Editing a nanobody against a YjjG family nucleotidase

The target is the noncanonical pyrimidine nucleotidase of the YjjG family from Marispirochaeta aestuarii: MKTYELVFIDADDTLFDYRKAEKEALSGAFQSHDISINDEIIKSYGSINKELWRKYEKNEITQEALRTERFRLLFNDLSLTIDHASFSEIYLDFLSNSAVLMENADTICRYLHENYTTVIITNGISKVQRNRFDKSPIRDCFDYLVISEEAGCNKPHIGIFEYAEQITGFSDREKMIIVGDSLTSDIAGGINYGIDTCWLNLHGTDNTKGIQPTYSVSNLLELRNIL

The starting nanobody, numbered sequentially along its chain rather than by an antibody scheme, is: EVQLVESGGGLVQPGGSLRLSCTTSTSISSFDRMGWYRQAPGKQRELVASIDDDGDTLYADSMKGRFTISRDNARNTVFLEMNNLTTEDTAVYYCNAYKKLAPPRSTVYWGQGTQVTVSS

Computed backbone of the complex, before any changes:
């Protein structure tokens, strides 16, 4: 029977409702230019953003480039003449002020923090992540916040976990587990680093990626059956 | 304002040695950990070694036995001794410092980096 001491847990789409935050931030930023968003804009942005974050996972784009490139591509698709760097700053400001939790995220964060060393580990932007954790009900429910932009490396690469070893002083991989919703980021990252993994499969999606987690759960509260 | 300045990089032949230095504008005792990272072109930044305020060291698995991290509190300097260098060690080497604040708050400082090139 494995006994864990350190739990890595993802932020977006694990603890925070990123889809809702993204929609609200996109709406706010477009409204500042007197444009109402619609389903076509949301779908186009979602597709572009997903592809760019996939490239980021593969080390094919820097995070600095990603945060403006997504709007350059979007505005080209929409035939809009808006300064994409300026728009990106407005968008990130709205995004950083959103702290909408996933169902039971506060309950599970308190449970994990009481029983384990808890490390939030996220492929994200420092300004966004630090501000929204500070504004959230879970701001005091974890020990460390590890952000790819600050570390200079990202999931699924082992460098971000090595960065976490440096800041926590904890290196016993046999006593570590990562929890996250992304097979290609969280689960692949844990496997690459050599720790146990728990896939949070909120939507009942079939695992067609050939990436085998140690555990799978269908909601956050089920983590108490493993941890 | 905390500043970290790396030095000691340069061109070296395979099998050679270099000593990198990272000098801080404040006392290195004020940081919980300091470390060396490197980033090769097209690759992610990766840990090389770190050292805490008690002198405890951590090395990336691939670096063990060839590299040594040490500190000199009097000079506010952390060193990286690199031996038996290969072309795989070619990268920009970065110094960093980590300071824990009231949990979970923290801050990290990075230097500008120093280039190490290993080639014949």

Every structure and binding outcome here comes from a computed prediction of the interface, not from a measurement.

Problem: The binder's Arg105, in CDR3, has no steady contact with the target. What does R105Y do?

Solution: Predicted binding is stronger, and the variant becomes the incumbent. Tyr105 hydrogen-bonds to the target's Asp134 and packs against its Leu145. Next door, the binder's Pro104 gains contacts with target Tyr144 and Leu145, while the backbone of binder Leu47 bonds to target Glu162. The tyrosine probably helps the loop settle against the surface.

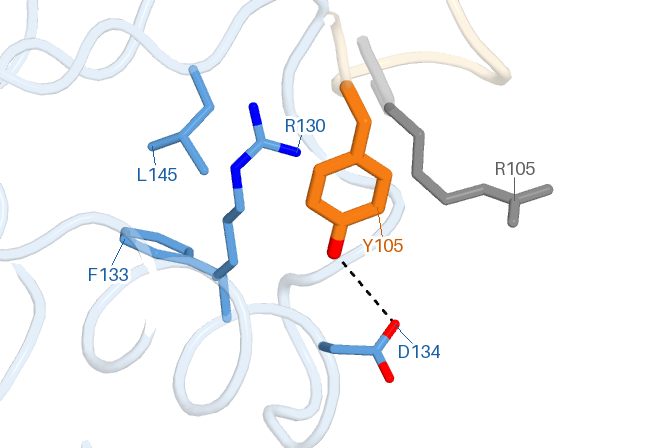
R105Y, with the old side chain in gray, the new one in orange, and target residues Arg130, Phe133, Asp134 and Leu145 in blue. Each close-up shows one of several predicted models, with close polar atoms joined by dashes; the text counts only contacts that most of the models share.

Problem: The binder's Arg33, in CDR1, lies against the target's Gln166 and hydrogen-bonds to its backbone. Asn96, in CDR3, bonds to the same glutamine. How do R33A and N96W fare together?

Solution: The predicted effect is strongly negative, so both are discarded. The variant has no reliable pose from which to read contacts. Losing polar partners of Gln166 could be responsible, as could crowding by tryptophan, but the edits cannot be separated.

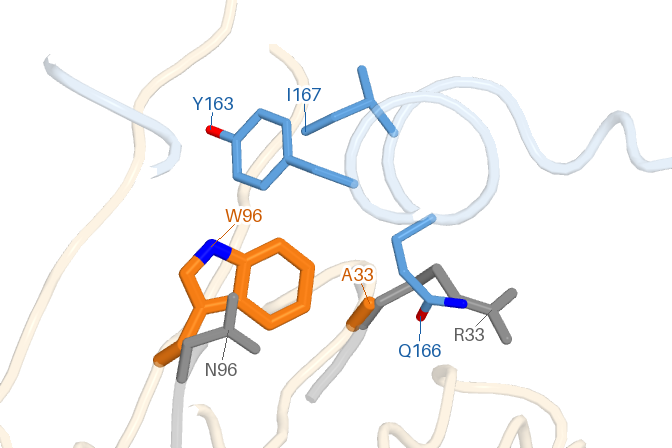
N96W and R33A, with the target's Tyr163, Gln166 and Ile167.

Problem: In CDR3, Pro103 only grazes the target's Asp143. Pro104 rests on target Phe142, Asp143 and Tyr144 and shares a backbone hydrogen bond with Leu145. What follows from P103R and P104W?

Solution: Predicted affinity increases greatly, making this the new incumbent. Arg103 forms a salt bridge with the target's Asp140. Trp104 spreads across target Phe133, Asp134, Phe142, Tyr144 and Leu145 and bonds to the backbone of Arg139. The binder's Ser106 now bonds to target Arg130 through its side chain instead of its backbone. A large ring plausibly suits this partly hydrophobic patch, though the new charge or relief from rigid prolines may also contribute.

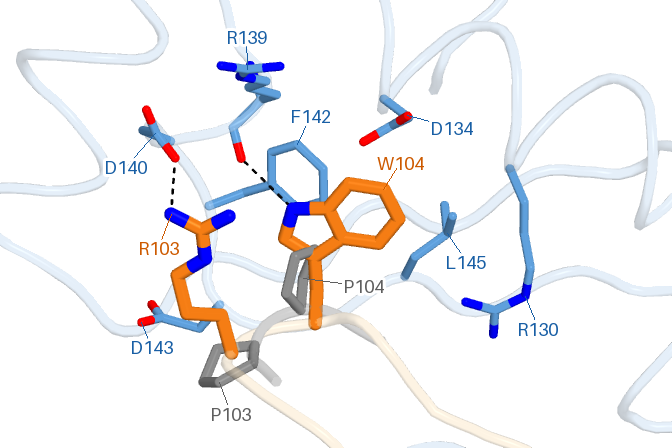
P104W and P103R, with target residues including Asp134, Arg139, Asp140, Phe142 and Leu145.

Problem: The binder's Ser50, in CDR2, touches target Gln166, its Tyr98 in CDR3 touches Ile167, and its Tyr105 packs against and bonds to Asp134. What happens with S50E, Y98D and Y105F?

Solution: This variant is far inferior by the score, and the incumbent stays. No dependable pose emerges. The added acids are reasonable suspects, since one would sit near the target's Glu165 and the other beside its hydrophobic Ile167. Phenylalanine also lacks the hydroxyl for Asp134, and no edit can be blamed individually.

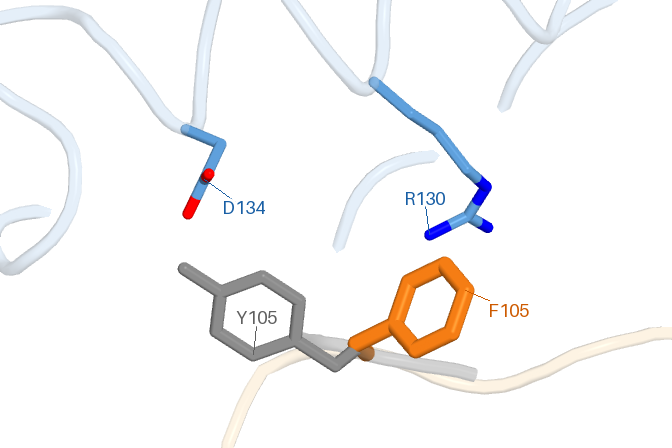
Y105F laid onto the earlier design's pose, with the target's Arg130 and Asp134.

Problem: The binder's Tyr98 leans on the target's Ile167. What does Y98I do by itself?

Solution: It is predicted to be neutral and is not kept. Ile98 retains the Ile167 contact and also reaches target Gln166. Elsewhere, binder Tyr105 stops packing against Asp134, and Ser106 returns to a backbone bond with Arg130. Position 98 seems to need no aromatic ring, since another hydrophobic side chain covers the same spot.

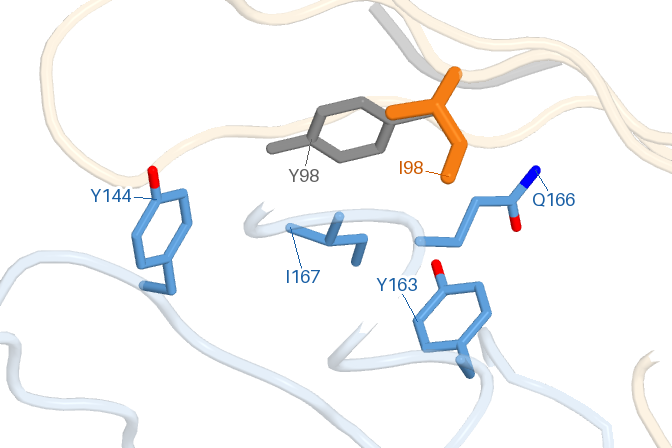
Y98I, with the target's Tyr144, Tyr163, Gln166 and Ile167.

Problem: The binder's Arg33 packs against target Gln166 and Ile167 and bonds to the Gln166 backbone. Its Ser50 also touches Gln166, while Ala102 in CDR3 has no lasting contact. What is the effect of R33T, S50Y and A102R?

Solution: The combination is predicted to be beneficial, and all three edits enter the incumbent. Tyr50 lies across the target's Glu165 and Gln166, as the binder's Leu58 loses its packing with Glu165. Thr33 still touches Gln166 without the hydrogen bond, and Arg102 finds no steady partner. Broader coverage of the helix by tyrosine is a plausible explanation, though it is not tested alone. Arg33 appears dispensable here, which shifts suspicion for the earlier loss toward N96W.

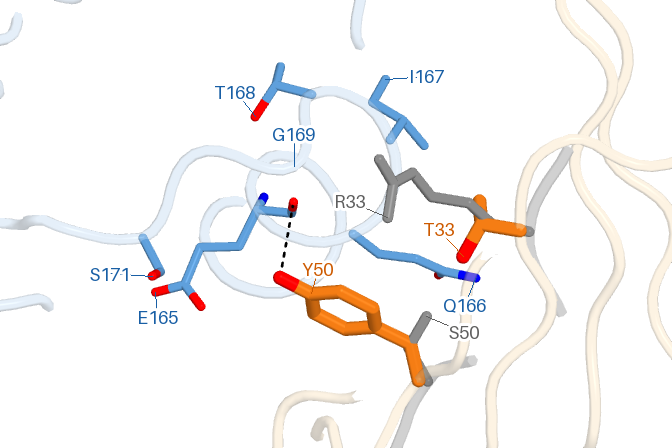
R33T and S50Y, with target residues including Glu165, Gln166 and Ile167.

Problem: The binder's Gly35, in CDR1, scarcely reaches target Gln166. Its Tyr50 covers Glu165 and Gln166, and its Tyr105 engages Asp134. Where do G35D, Y50I and Y105N lead?

Solution: Predicted binding is much weaker, and none is carried forward. Asp35 and Thr33 both gain hydrogen bonds to target Gln166, and Asn105 bonds to Arg130 in place of Asp134. However, Ile50 misses Glu165, and packing is lost between binder Tyr37 and target Gln166, binder Val108 and target Glu150, and binder Trp110 and target Tyr163. The new bonds apparently cannot compensate for a looser fit, whichever edit causes it.

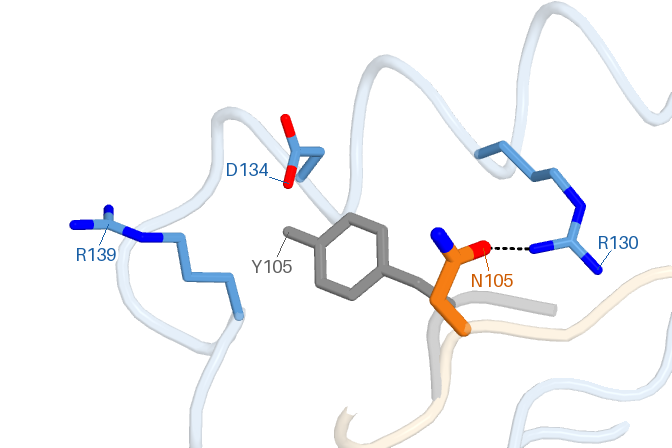
Y105N, with the target's Arg130, Asp134 and Arg139.

Problem: The binder's Arg103 forms a salt bridge with the target's Asp140. How does R103N compare?

Solution: Predicted affinity is essentially unchanged, so arginine stays. Asn103 gives up the bridge and merely brushes target Asp143. The charge pair seems to contribute little, perhaps because water competes for it, and is unlikely to explain the large gain from replacing the prolines.

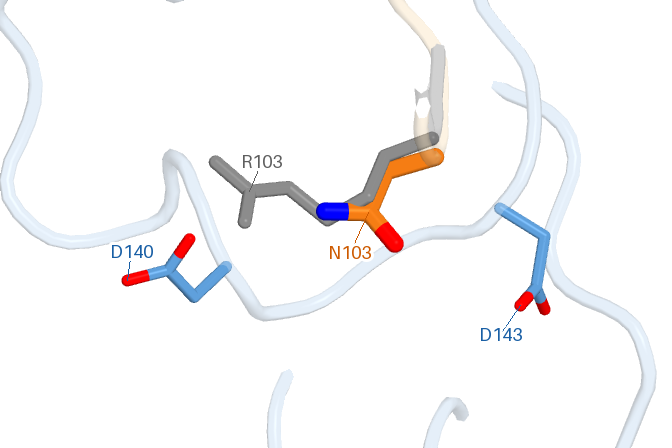
R103N, with the target's Asp140 and Asp143.

Problem: Ser106, in the binder's CDR3, hydrogen-bonds to the target's Arg130. What comes of S106D?

Solution: The variant is about level by the score, and the incumbent stands. Asp106 makes a salt bridge with Arg130 but also sits close to the target's Glu150. Attraction and repulsion may roughly cancel.

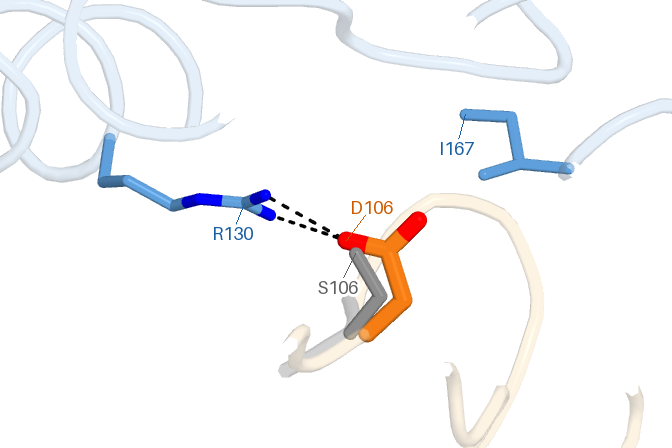
S106D, with the target's Arg130 and Ile167.

Problem: The binder's Tyr105 bonds to and rests on target Asp134, while Val108, also in CDR3, packs against Glu150 and Tyr163. What do Y105K and V108I do?

Solution: The predicted effect is negligible, and neither is adopted. Lys105 forms a salt bridge with Asp134 but approaches the positive charge of target Arg139, which may offset any benefit. Ile108 keeps the same partners as valine, suggesting there is room for a little extra bulk.

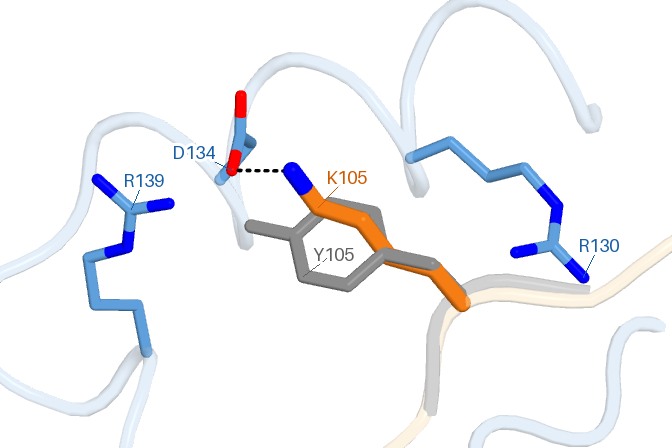
Y105K, with the target's Arg130, Asp134 and Arg139.

Problem: The binder's Gly35 is just within reach of target Gln166, its Asn96 bonds to that residue, and its Tyr98 contacts Ile167. How do G35H, N96T and Y98I fare?

Solution: Predicted affinity decreases sharply, with no trustworthy pose, and the variant is dropped. Because Y98I alone is neutral in an earlier incumbent, the other edits are likelier causes. Histidine may crowd Gln166, or threonine may be too short to preserve the hydrogen bond.

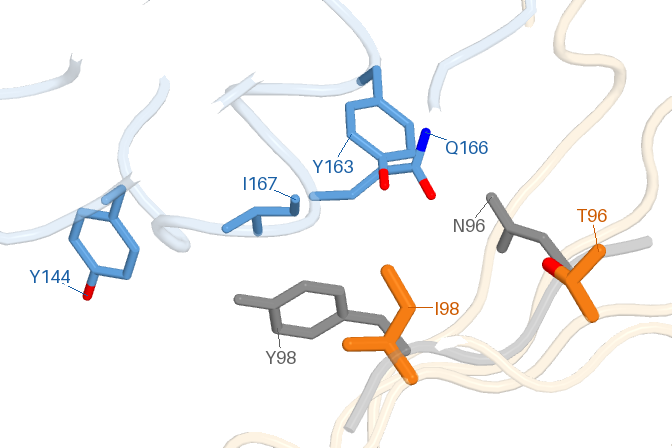
Y98I and N96T, with the target's Tyr144, Tyr163, Gln166 and Ile167.

Problem: The binder's Trp104 covers target Phe133, Asp134, Phe142, Tyr144 and Leu145 and bonds to the Arg139 backbone. What happens with W104H?

Solution: Predicted binding is about as strong as before, and tryptophan remains. His104 preserves the backbone bond and packs against Arg139 and Phe142, while the binder's Lys100 gains a bond to the backbone of target Asp143. Tryptophan's full footprint therefore seems unnecessary. A ring carrying an NH donor, which both residues offer, may be enough.

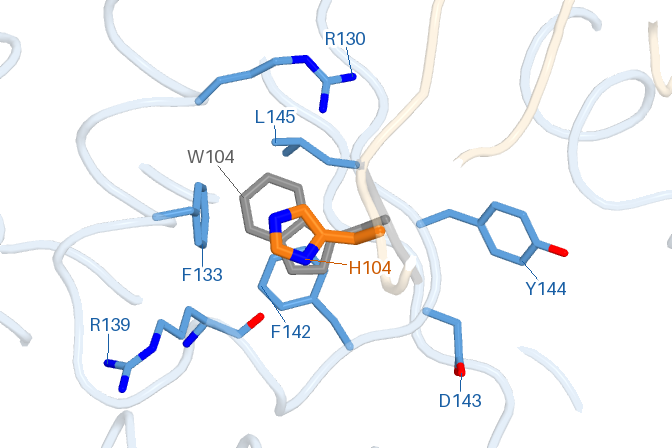
W104H, with target residues including Phe133, Arg139, Phe142, Tyr144 and Leu145.

Problem: The binder's Tyr50 lies on target Glu165 and Gln166, its Trp104 occupies the patch around Phe142, and its Tyr105 bonds to Asp134. What results from Y50E, W104Y and Y105N?

Solution: The set is predicted to be highly deleterious and is rejected. Without a credible pose, explanations are tentative. Glu50 would again face the acidic Glu165, Tyr104 lacks the ring NH, and Asn105 offers less surface for packing. Any of these could contribute.

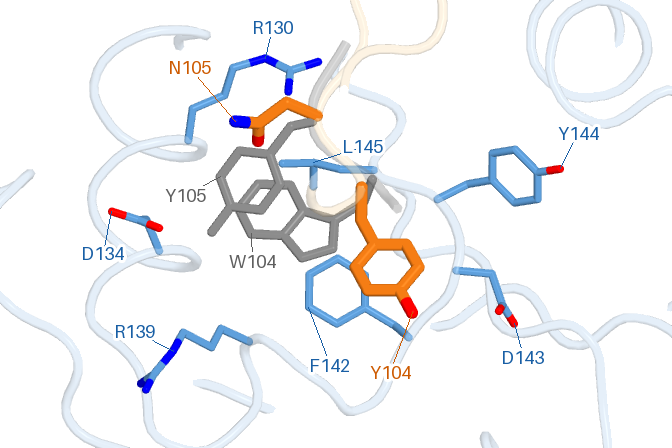
W104Y and Y105N laid onto the earlier design's pose, with target residues including Asp134, Arg139 and Phe142.

Problem: The binder's Tyr105 both touches and hydrogen-bonds to the target's Asp134. What does Y105L do alone?

Solution: The edit is predicted to be neutral, leaving the incumbent in place. Leu105 loses Asp134 and only skims target Arg130. The tyrosine's hydrogen bond thus looks optional in the remodelled loop. The contacts do not explain why leucine serves about equally well.

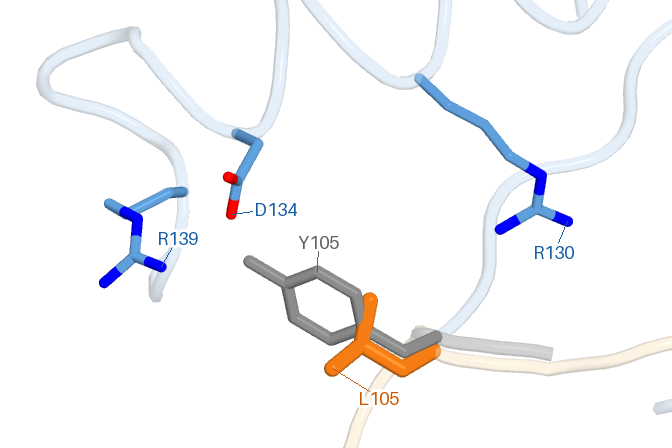
Y105L, with the target's Arg130, Asp134 and Arg139.

Problem: The binder's Leu58, in CDR2, lightly contacts target Glu165 and Ser171. In CDR3, Tyr98 rests on the target's Ile167 and Lys100 on its Tyr144. What follows from L58R, Y98V and K100R?

Solution: Predicted affinity hardly moves, and the edits are not retained. Arg58 forms a salt bridge with target Glu165 and packs against Ser171, but comes near the like-charged Arg173. Val98 touches Gln166 and Ile167, and Arg100 leaves Tyr144 to bond with the backbone of those same residues. Binder Ser106 again switches to a backbone bond with Arg130. These exchanges may simply balance out.

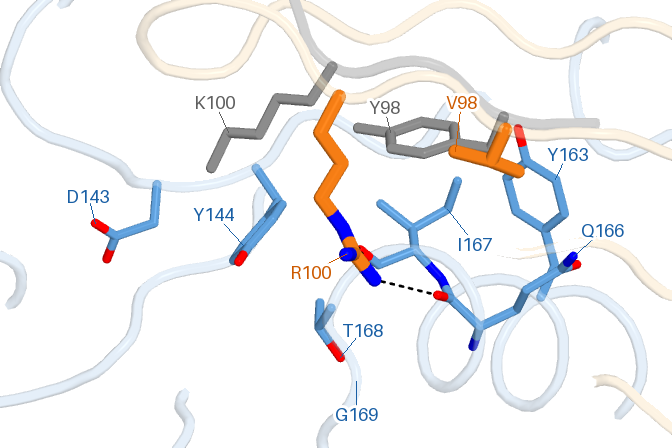
K100R and Y98V, with target residues including Tyr144, Gln166 and Ile167.

The best design overall carries R33T, S50Y, A102R, P103R, P104W and R105Y. It has a confidently modelled interface and far stronger predicted binding than the start. Its sequence is: EVQLVESGGGLVQPGGSLRLSCTTSTSISSFDTMGWYRQAPGKQRELVAYIDDDGDTLYADSMKGRFTISRDNARNTVFLEMNNLTTEDTAVYYCNAYKKLRRWYSTVYWGQGTQVTVSS

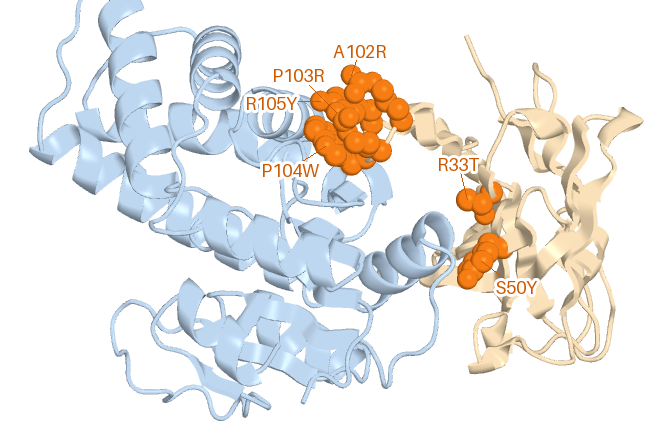
The final complex, with the target in pale blue, the binder in pale orange, and side chains that differ from the start as orange spheres.

The predictions favor a close, uncharged fit around the target's Gln166. Binder Tyr37 and Asn96 supply hydrogen bonds, Thr33 and Tyr50 supply packing, and position 98 accepts tyrosine, isoleucine or valine against Ile167. The framework also contributes, though it is never edited: Gln44 bonds to target Asn59 and Asn154, Leu47 meets Glu162, and Trp110 contacts Glu150, Ala151 and Tyr163.

Further along CDR3, the predictions favor replacing the proline pair, with tryptophan or histidine at 104 reaching the target's Phe142 and Arg139 backbone. Tyrosine is preferred to the original arginine at 105, although leucine and lysine are tolerated in the improved design. Position 103 accepts arginine or asparagine, 106 takes serine or aspartate beside target Arg130, and 108 takes a branched hydrophobic residue.

The predictions argue against replacing Gly35 or Asn96, and against acids at 50 or 98 or asparagine at 105, with the caveat that each appears only alongside other edits. They also give little reason to chase salt bridges at 58, 105 or 106, where each new charge meets a like charge on the target as well as an opposite one.